# Substitutions in a nanobody against a bacterial mRNA interferase

The target was a bacterial mRNA interferase.

Target sequence: MKRGEIWWVSLDPTQGSEIKKIRPCLVLTNDTLNRLRKTVFVVPLSTAAKSHPPITVEVVCQNKPAVAIVDQVRAVGKHRLKSKIEQSSVKTFTTVTKALSDILEIA

Starting nanobody, numbered sequentially along the chain: QVQLVESGGGLVQAGGSLRLSCAASGSDRGFLLMGWYRQAPGKQRELVAVILLDIIIKYADSVEGRSTISSDNAKNTVYLQLSSLKPEDTAVYYCNARANRTGSIYDLPSYWGQGTQVTVSS

Predicted structure:
Amino acid sequence: MKRGEIWWVSLDPTQGSEIKKIRPCLVLTNDTLNRLRKTVFVVPLSTAAKSHPPITVEVVCQNKPAVAIVDQVRAVGKHRLKSKIEQSSVKTFTTVTKALSDILEIA
Amino acid sequence: QVQLVESGGGLVQAGGSLRLSCAASGSDRGFLLMGWYRQAPGKQRELVAVILLDIIIKYADSVEGRSTISSDNAKNTVYLQLSSLKPEDTAVYYCNARANRTGSIYDLPSYWGQGTQVTVSS
Repeated sequence: MKRGEIWWVSLDPTQGSEIKKIRPCLVLTNDTLNRLRKTVFVVPLSTAAKSHPPITVEVVCQNKPAVAIVDQVRAVGKHRLKSKIEQSSVKTFTTVTKALSDILEIA
Repeated sequence: QVQLVESGGGLVQAGGSLRLSCAASGSDRGFLLMGWYRQAPGKQRELVAVILLDIIIKYADSVEGRSTISSDNAKNTVYLQLSSLKPEDTAVYYCNARANRTGSIYDLPSYWGQGTQVTVSS
């Protein structure tokens, strides 16, 4: 997997209100980290969620509207990335990372 | 567990340069944020620079244009290059890392190093 790819990811039940099912997720970690570590950072996407920037932001996946659930960014084991959907656009990637920096109050 | 070890501090003349290093260990998940803070005697700890996943960098206004944060992912190390140093840059510099522990950004605990002293003489 490479930075900016969208993959089908198996998400386990977790503590709190985290997503439980297989979902499209955007890969945030660079290619060096993705090669060297057992985990990658991902942001889940949804077709049902409503946009409330910076928490959730509008993106495009498979040429259709989707919402990135930015506050659900997390590390997942690489074995959970099941199949590649596509490489995201620069706009999609930048929108998500800008939202993440806004949540963390660094931009 | 998570350990952050700073190095590269010392005594330098005004106008000089230093490179601070922070080696991180003890997390196989990695860190979402890494950065540098500083604290001068009698003052509150303040941000110097922070890097989000090598993507987004923020500098404090007081060091913008005089500092560069970078990372070496293979070594789990983050660097702060300080240049054109002033006596007011004298402080203990702390490495900070924030890791996503529970899969929620709202549970993103900070880890701190011991600090490294930077002293800028006039």

Every structure and outcome here came from computational prediction, not from measurement at the bench.

## Round 1: Gly103Pro

With Gly103Pro, the binder was predicted to hold the target more tightly. In CDR3, Gly103 had only grazed target Gln72, Val73 and Arg74, whereas the proline packed against Arg74. The ring supplied some nonpolar surface and probably also stiffened the loop. This variant became the parent sequence.

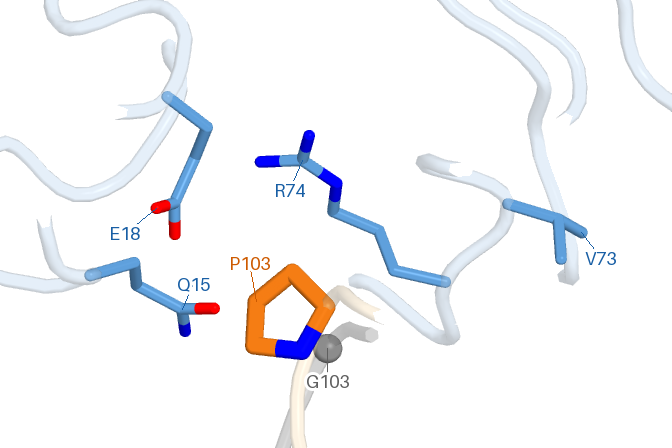
Gly103Pro beside target Val73 and Arg74, with the old side chain gray, the new one orange and target residues blue. Throughout, dashed lines are the polar contacts of just the one model drawn; a bond that most other predictions lack is treated as absent in the text.

## Round 2: Gly30Ala + Ser104Val

Gly30Ala + Ser104Val seemed to hurt predicted binding and was dropped. In CDR1, Gly30 had brushed target Arg37 and Phe41, and the alanine packed against target Leu33 and Phe41. In CDR3, Ser104 had skimmed target Asp71, while the valine found no steady partner. The binder also lost the hydrogen bond from Asn76 to target Arg37 and the packing of Pro103 on target Arg74, though other contacts formed. Neither substitution could be blamed individually.

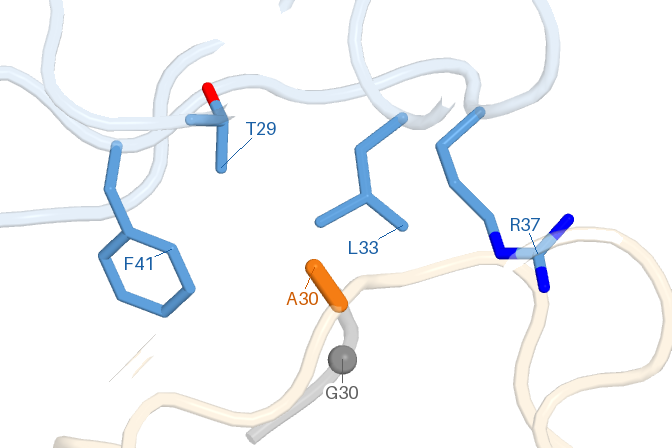
Gly30Ala with target Thr29, Leu33, Arg37 and Phe41.

## Round 3: Arg29Tyr

When Arg29Tyr was tried, modelled binding dropped. Both side chains at this CDR1 position packed against target Ala75, so the contacts did not explain the loss. Arginine's charge or flexibility may have mattered, and it stayed in the parent sequence.

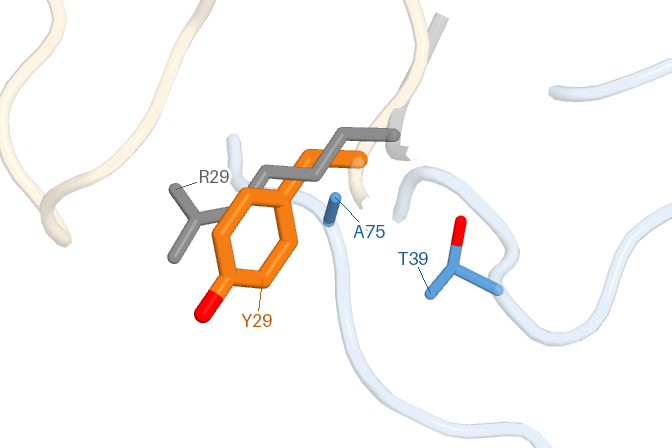
Arg29Tyr near target Thr39 and Ala75.

## Round 4: Arg29Lys + Asp54Phe

Under Arg29Lys + Asp54Phe, the predicted interface became much weaker. The lysine kept both the positive charge and the packing on target Ala75. In CDR2, Asp54 had made a salt bridge to target Arg3 and a hydrogen bond to target Asn30; phenylalanine gave up both to lean on target Leu33. Binder Leu33, Leu52 and Ile55 also lost packing. The missing carboxylate was the likelier cause, though the pair could not establish that, and both were discarded.

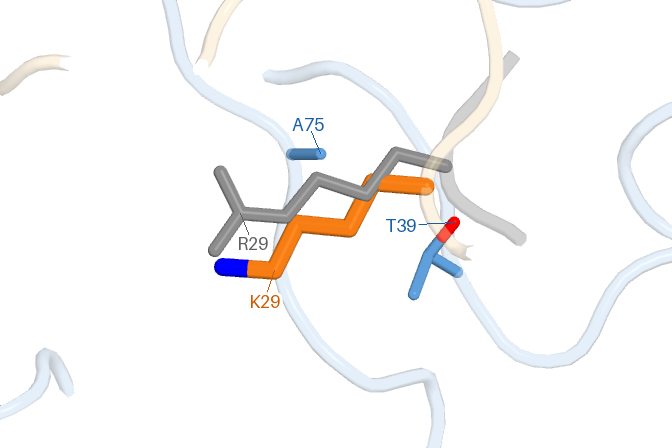
Arg29Lys near target Thr39 and Ala75.

## Round 5: Ile55Gly

The binder with Ile55Gly fell far short of the parent sequence in the prediction. Ile55, in CDR2, had packed against target Arg3 and the helical residues Phe93 and Thr97. With glycine, the complex could not be placed with confidence, so no new contacts could be read. Removing the side chain presumably emptied a hydrophobic site and loosened the loop. Isoleucine was retained.

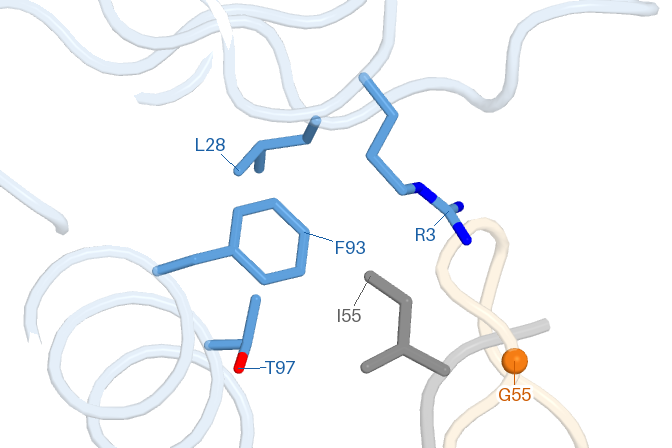
Ile55Gly laid onto the earlier design's pose, with target Arg3, Leu28, Phe93 and Thr97.

## Round 6: Tyr106Lys

With Tyr106Lys, the binder appeared to bind less tightly in the model. The CDR3 tyrosine had packed against target Asp71, but the lysine made no lasting contact, despite carrying the complementary charge. Binder Leu33 also shifted from target Leu104 to Ile106. A broad ring apparently served better here than a flexible charged chain, and tyrosine stayed.

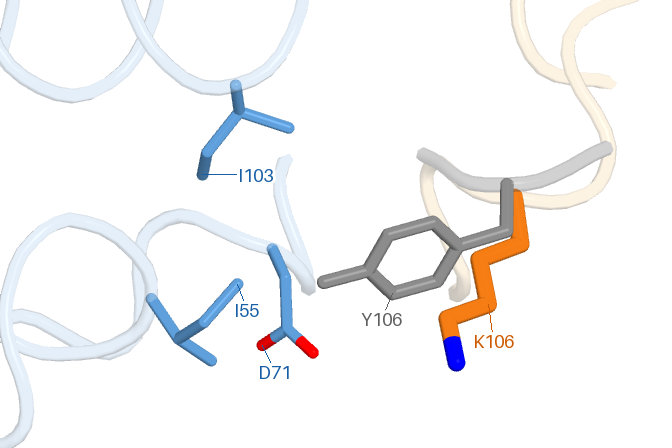
Tyr106Lys with target Ile55, Asp71 and Ile103.

## Round 7: Gly30Glu

Gly30Glu seemed to weaken computed binding and was set aside. Where glycine had hardly reached the target, glutamate hydrogen-bonded to Thr39 and packed against Thr39 and Phe41. However, binder Arg29 and Pro103 lost their packing, and Ile105 lost its backbone hydrogen bond to target Asp71. Partly burying a carboxylate beside an aromatic ring may have cost more than the new hydrogen bond returned.

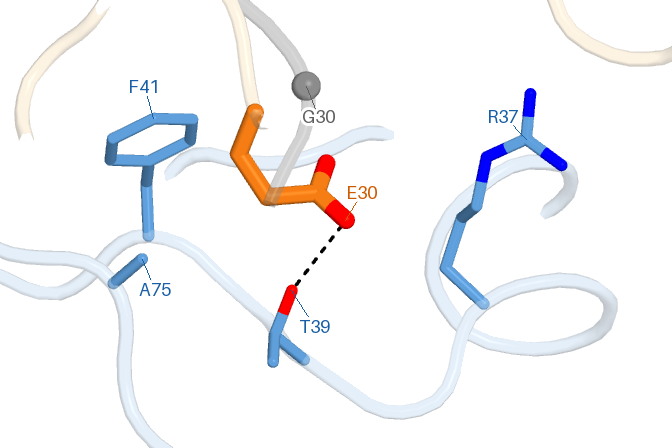
Gly30Glu with target Arg37, Thr39, Phe41 and Ala75.

## Round 8: Asp54Leu

When Asp54Leu was tried, predicted binding fell sharply. Leucine packed against target Asn30 and Leu33, but the salt bridge to Arg3 and the hydrogen bond to Asn30 were gone. Because leucine resembles aspartate in shape and was the only substitution, this was good evidence that the site wanted the carboxylate's chemistry. It also supported the suspicion from round 4, and Asp54 remained.

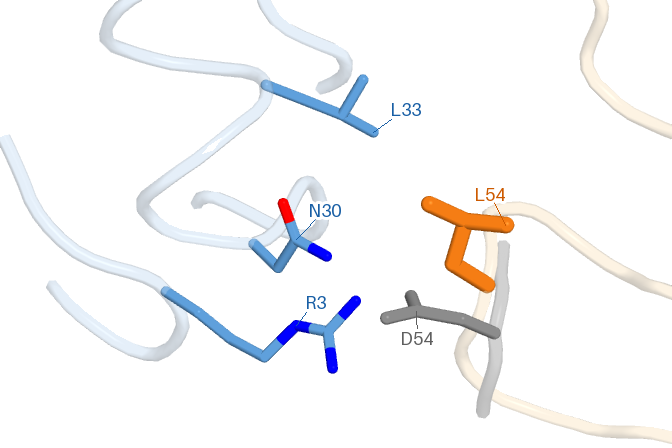
Asp54Leu with target Arg3, Asn30 and Leu33.

## Round 9: Leu32Ile

Under Leu32Ile, the modelled interface weakened greatly. Like the leucine, this CDR1 isoleucine packed against target Phe41 and Val73, and it also reached Leu100, while neighbouring binder Leu33 moved from target Leu104 to Ile106. These contacts did not account for so large a loss. Branching closer to the backbone may have strained the loop, and leucine was kept.

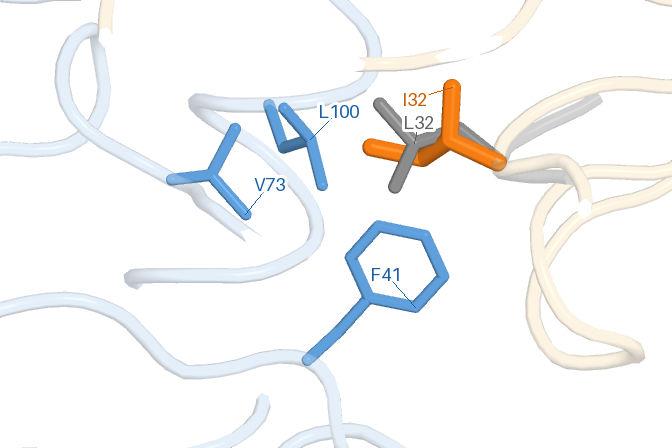
Leu32Ile with target Phe41, Val73 and Leu100.

## Round 10: Gly30Leu

The binder with Gly30Leu was predicted to outbind the parent sequence. Leucine filled the space glycine had left open, packing against target Leu33, Arg37 and the strand residues Thr39, Val40 and Phe41. Binder Asn73, in the framework, gained a backbone hydrogen bond to target Arg37, while Arg29 let go of target Ala75. Leucine probably suited this largely nonpolar hollow by reaching further than alanine without glutamate's charge. It joined Pro103 in the parent sequence.

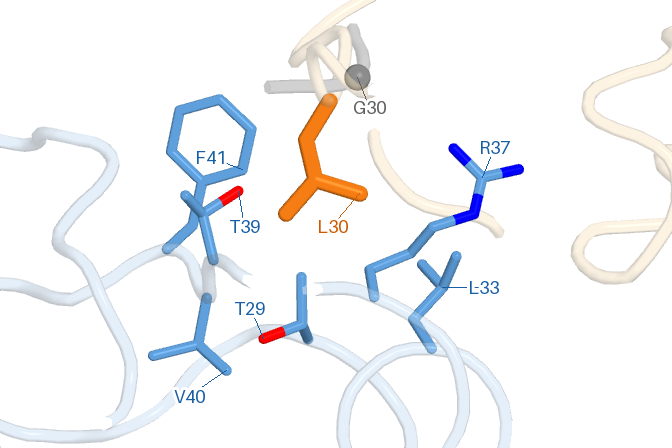
Gly30Leu with target Thr29, Leu33, Arg37, Thr39, Val40 and Phe41.

## Round 11: Val50Arg + Ile56Ala

With Val50Arg + Ile56Ala, the binder was expected to bind far less tightly. In CDR2, Val50 had packed against target Ile106, and arginine instead hydrogen-bonded to the backbone of Glu105. Ile56 had rested on target Ser101, which alanine scarcely reached. Binder Leu32, Leu52 and Leu53 lost contacts too. Both substitutions removed nonpolar packing, so either could have been responsible, and neither was kept.

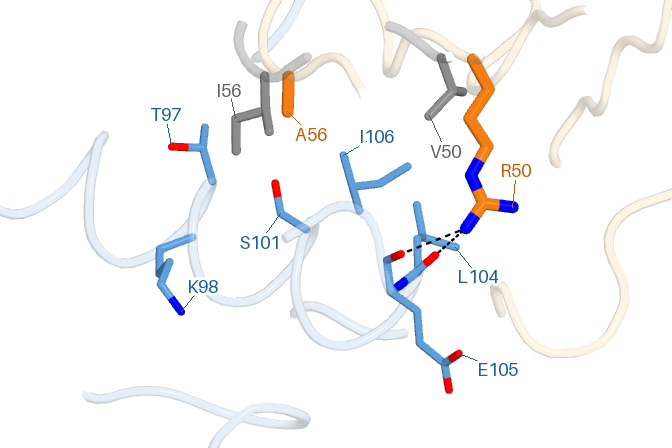
Val50Arg + Ile56Ala with target Thr97, Ser101, Glu105 and Ile106.

## Round 12: Leu33Phe + Asp54Tyr

Leu33Phe + Asp54Tyr seemed to damage predicted binding badly and was rejected. In CDR1, binder Leu33 had packed against target Leu104, whereas the phenylalanine had no stable contact. Tyr54 lay against target Leu33, without aspartate's bonds to Arg3 and Asn30. Binder Leu30 and Val50 lost packing, while Leu52 and Leu53 gained some. Losing the carboxylate again might have been enough, leaving the phenylalanine's share unclear.

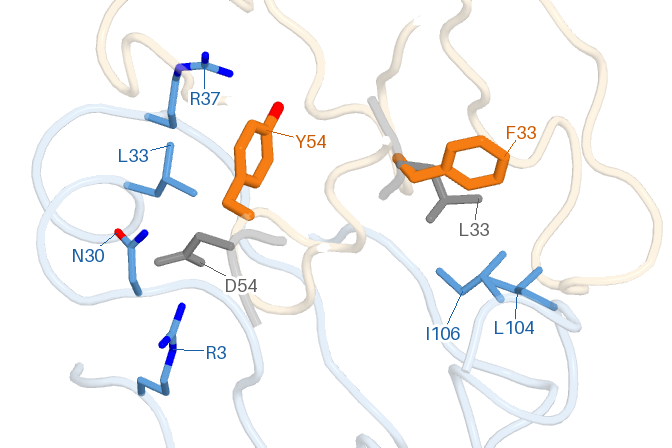
Leu33Phe + Asp54Tyr with target Arg3, Asn30, Leu33, Leu104 and Ile106.

## Round 13: Asn100Gln

When Asn100Gln was tried, modelled binding held about steady. The longer amide in CDR3 made the same hydrogen bond to the backbone of target Val73, which probably explained the tolerance. Binder Ile105 lost its backbone hydrogen bond to target Asp71 at little apparent cost. The parent sequence stayed as it was.

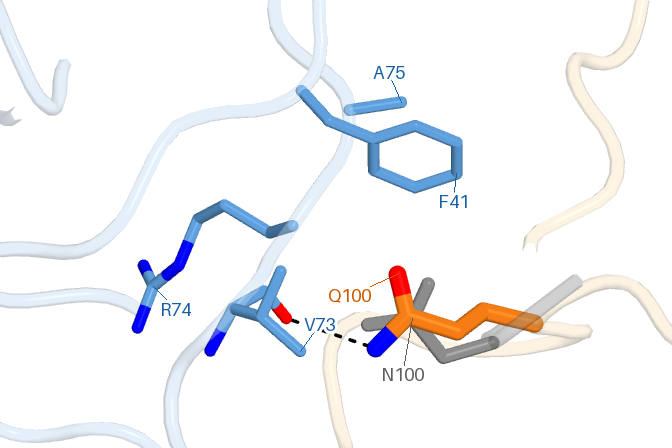
Asn100Gln with target Phe41, Val73, Arg74 and Ala75.

## Round 14: Leu30Tyr + Leu33Phe

Under Leu30Tyr + Leu33Phe, the computed interface became far weaker. Tyr30 kept most of leucine's partners, exchanged target Val40 for Thr29 and hydrogen-bonded to the backbone of Thr39. Phe33 extended its packing from target Leu104 to Leu100 and Ile106, but binder Leu52 came away from target Ser101 and Ile106. The larger rings may have crowded the interface despite their added contacts. Their effects could not be separated, and both leucines stayed.

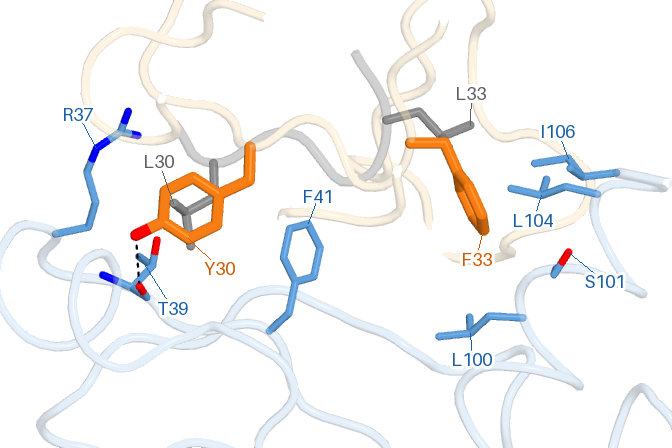
Leu30Tyr + Leu33Phe with target Arg37, Thr39, Phe41, Leu100, Leu104 and Ile106.

## Round 15: Leu53Phe

The binder with Leu53Phe underperformed the parent sequence in the prediction. In CDR2, Leu53 had packed against target Leu28 and Phe41, and phenylalanine added target Thr29 and Leu33. New contacts formed elsewhere, but binder Leu30 lost target Thr39, and Leu52 again lost target Ser101 and Ile106. The ring probably displaced well-seated neighbours, and it was not adopted.

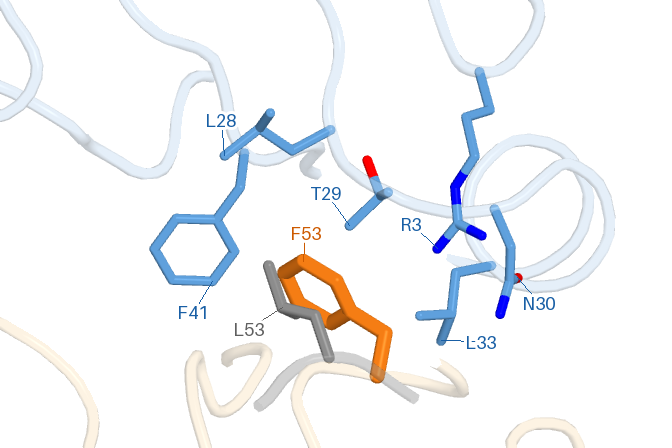
Leu53Phe with target Leu28, Thr29, Leu33 and Phe41.

## Round 16: Ile57Pro + Asn100Gln

With Ile57Pro + Asn100Gln, the binder was predicted to bind more tightly, and both entered the parent sequence. Neither isoleucine nor proline at position 57 of CDR2 touched the target steadily, and Gln100 preserved the hydrogen bond to the backbone of target Val73. Binder Asn73 and Ile105 lost backbone hydrogen bonds, so the contacts did not explain the gain. Since Asn100Gln alone had been about neutral, the proline was the likely source, alone or together with the glutamine, perhaps by holding CDR2 in a suitable shape.

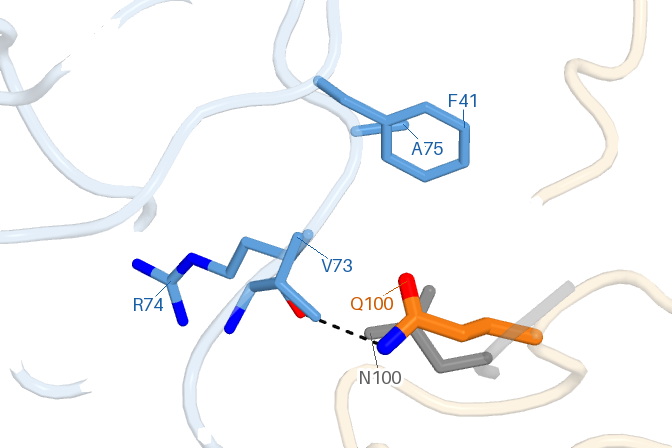
Asn100Gln with target Phe41, Val73, Arg74 and Ala75.

## Round 17: Phe31Ser + Asp54Ser

Phe31Ser + Asp54Ser seemed to reduce modelled binding and was dropped. Position 31 in CDR1 only brushed target Phe41 with either side chain. Ser54 hardly reached target Arg3 and Asn30, so aspartate's salt bridge and hydrogen bond disappeared. Binder Leu53 gained a backbone hydrogen bond to target Arg3, but Leu30, Ile55 and Ile56 lost packing. The result again fitted a need for the carboxylate, although Ser31 may have contributed.

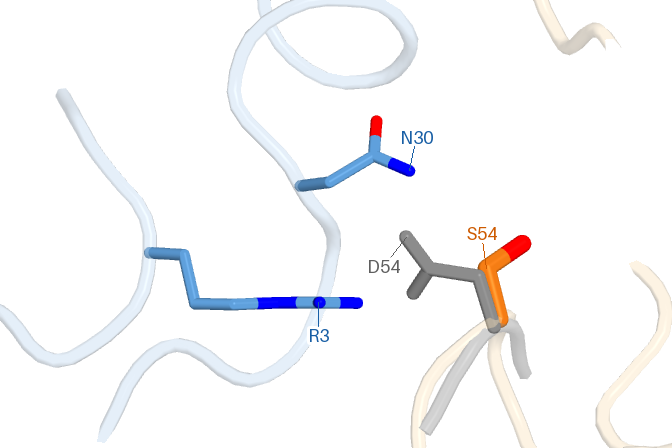
Asp54Ser with target Arg3 and Asn30.

## Round 18: Phe31Met + Val50Phe

When Phe31Met + Val50Phe was tried, predicted binding declined. Met31 lost even the glancing contact with target Phe41. Phe50 gave up valine's packing on target Ile106 and merely skimmed Glu105, although binder Lys58 gained a salt bridge to that glutamate. As with arginine, a large residue at position 50 seemed to fit poorly, but neither had been tested alone. The parent sequence was unchanged.

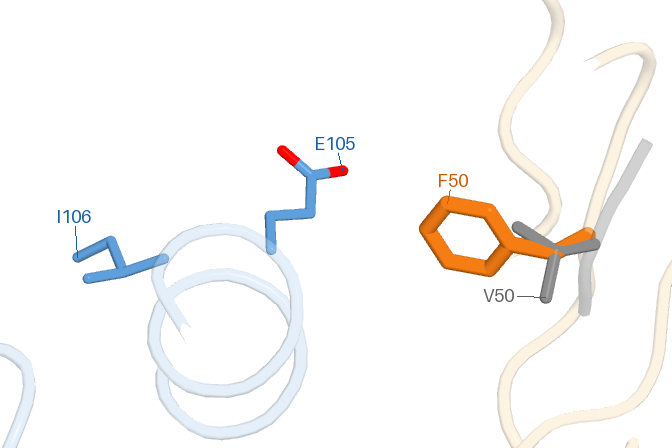
Val50Phe with target Glu105 and Ile106.

## The best design and what the target wants

The best design came from round 16 and carried Gly30Leu + Ile57Pro + Asn100Gln + Gly103Pro. It was predicted to bind far better than the starting nanobody, with a confidently modelled interface.

Final sequence: QVQLVESGGGLVQAGGSLRLSCAASGSDRLFLLMGWYRQAPGKQRELVAVILLDIIPKYADSVEGRSTISSDNAKNTVYLQLSSLKPEDTAVYYCNARAQRTPSIYDLPSYWGQGTQVTVSS

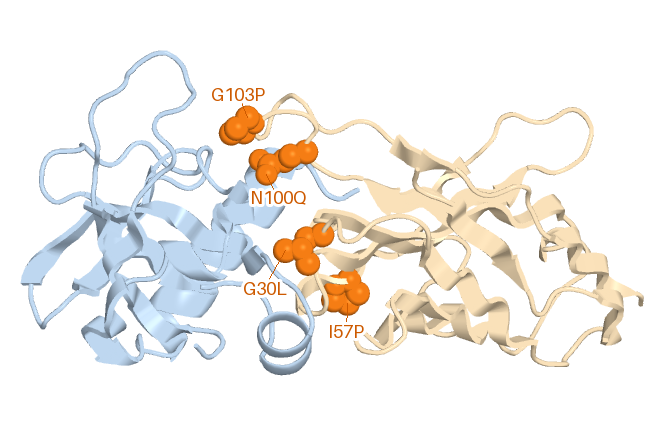
The final complex, with the target pale blue, the binder pale orange and side chains that differ from the start as orange spheres.

The predictions favored an aliphatic core of well-fitted side chains. Binder Leu30, Leu32 and Leu53 gathered around target Phe41, with Leu30 filling the hollow beside target Leu33 and Arg37. Binder Leu33, Val50, Leu52, Ile55 and Ile56 covered the target's C-terminal helix and tail, from Phe93 to Ile106. Fit seemed to matter as much as hydrophobicity, since even Leu32Ile was costly.

Among polar residues, the clearest preference was for binder Asp54, facing target Arg3 and Asn30; every variant that replaced it fared worse. Either asparagine or glutamine at position 100 could hydrogen-bond to the backbone of target Val73. Tyrosine was preferred to lysine at 106, against target Asp71, and arginine to tyrosine at 29. Proline was favored at 103 and probably at 57, possibly for loop rigidity.

The predictions argued against removing the Asp54 carboxylate, stripping the side chain from Ile55, or putting an acid at position 30. They also disfavored an aromatic ring at 53 and, less certainly because those substitutions came in pairs, at 30, 33 and 50. Extra contacts from a bulkier residue were a poor guide when its neighbours lost their own packing.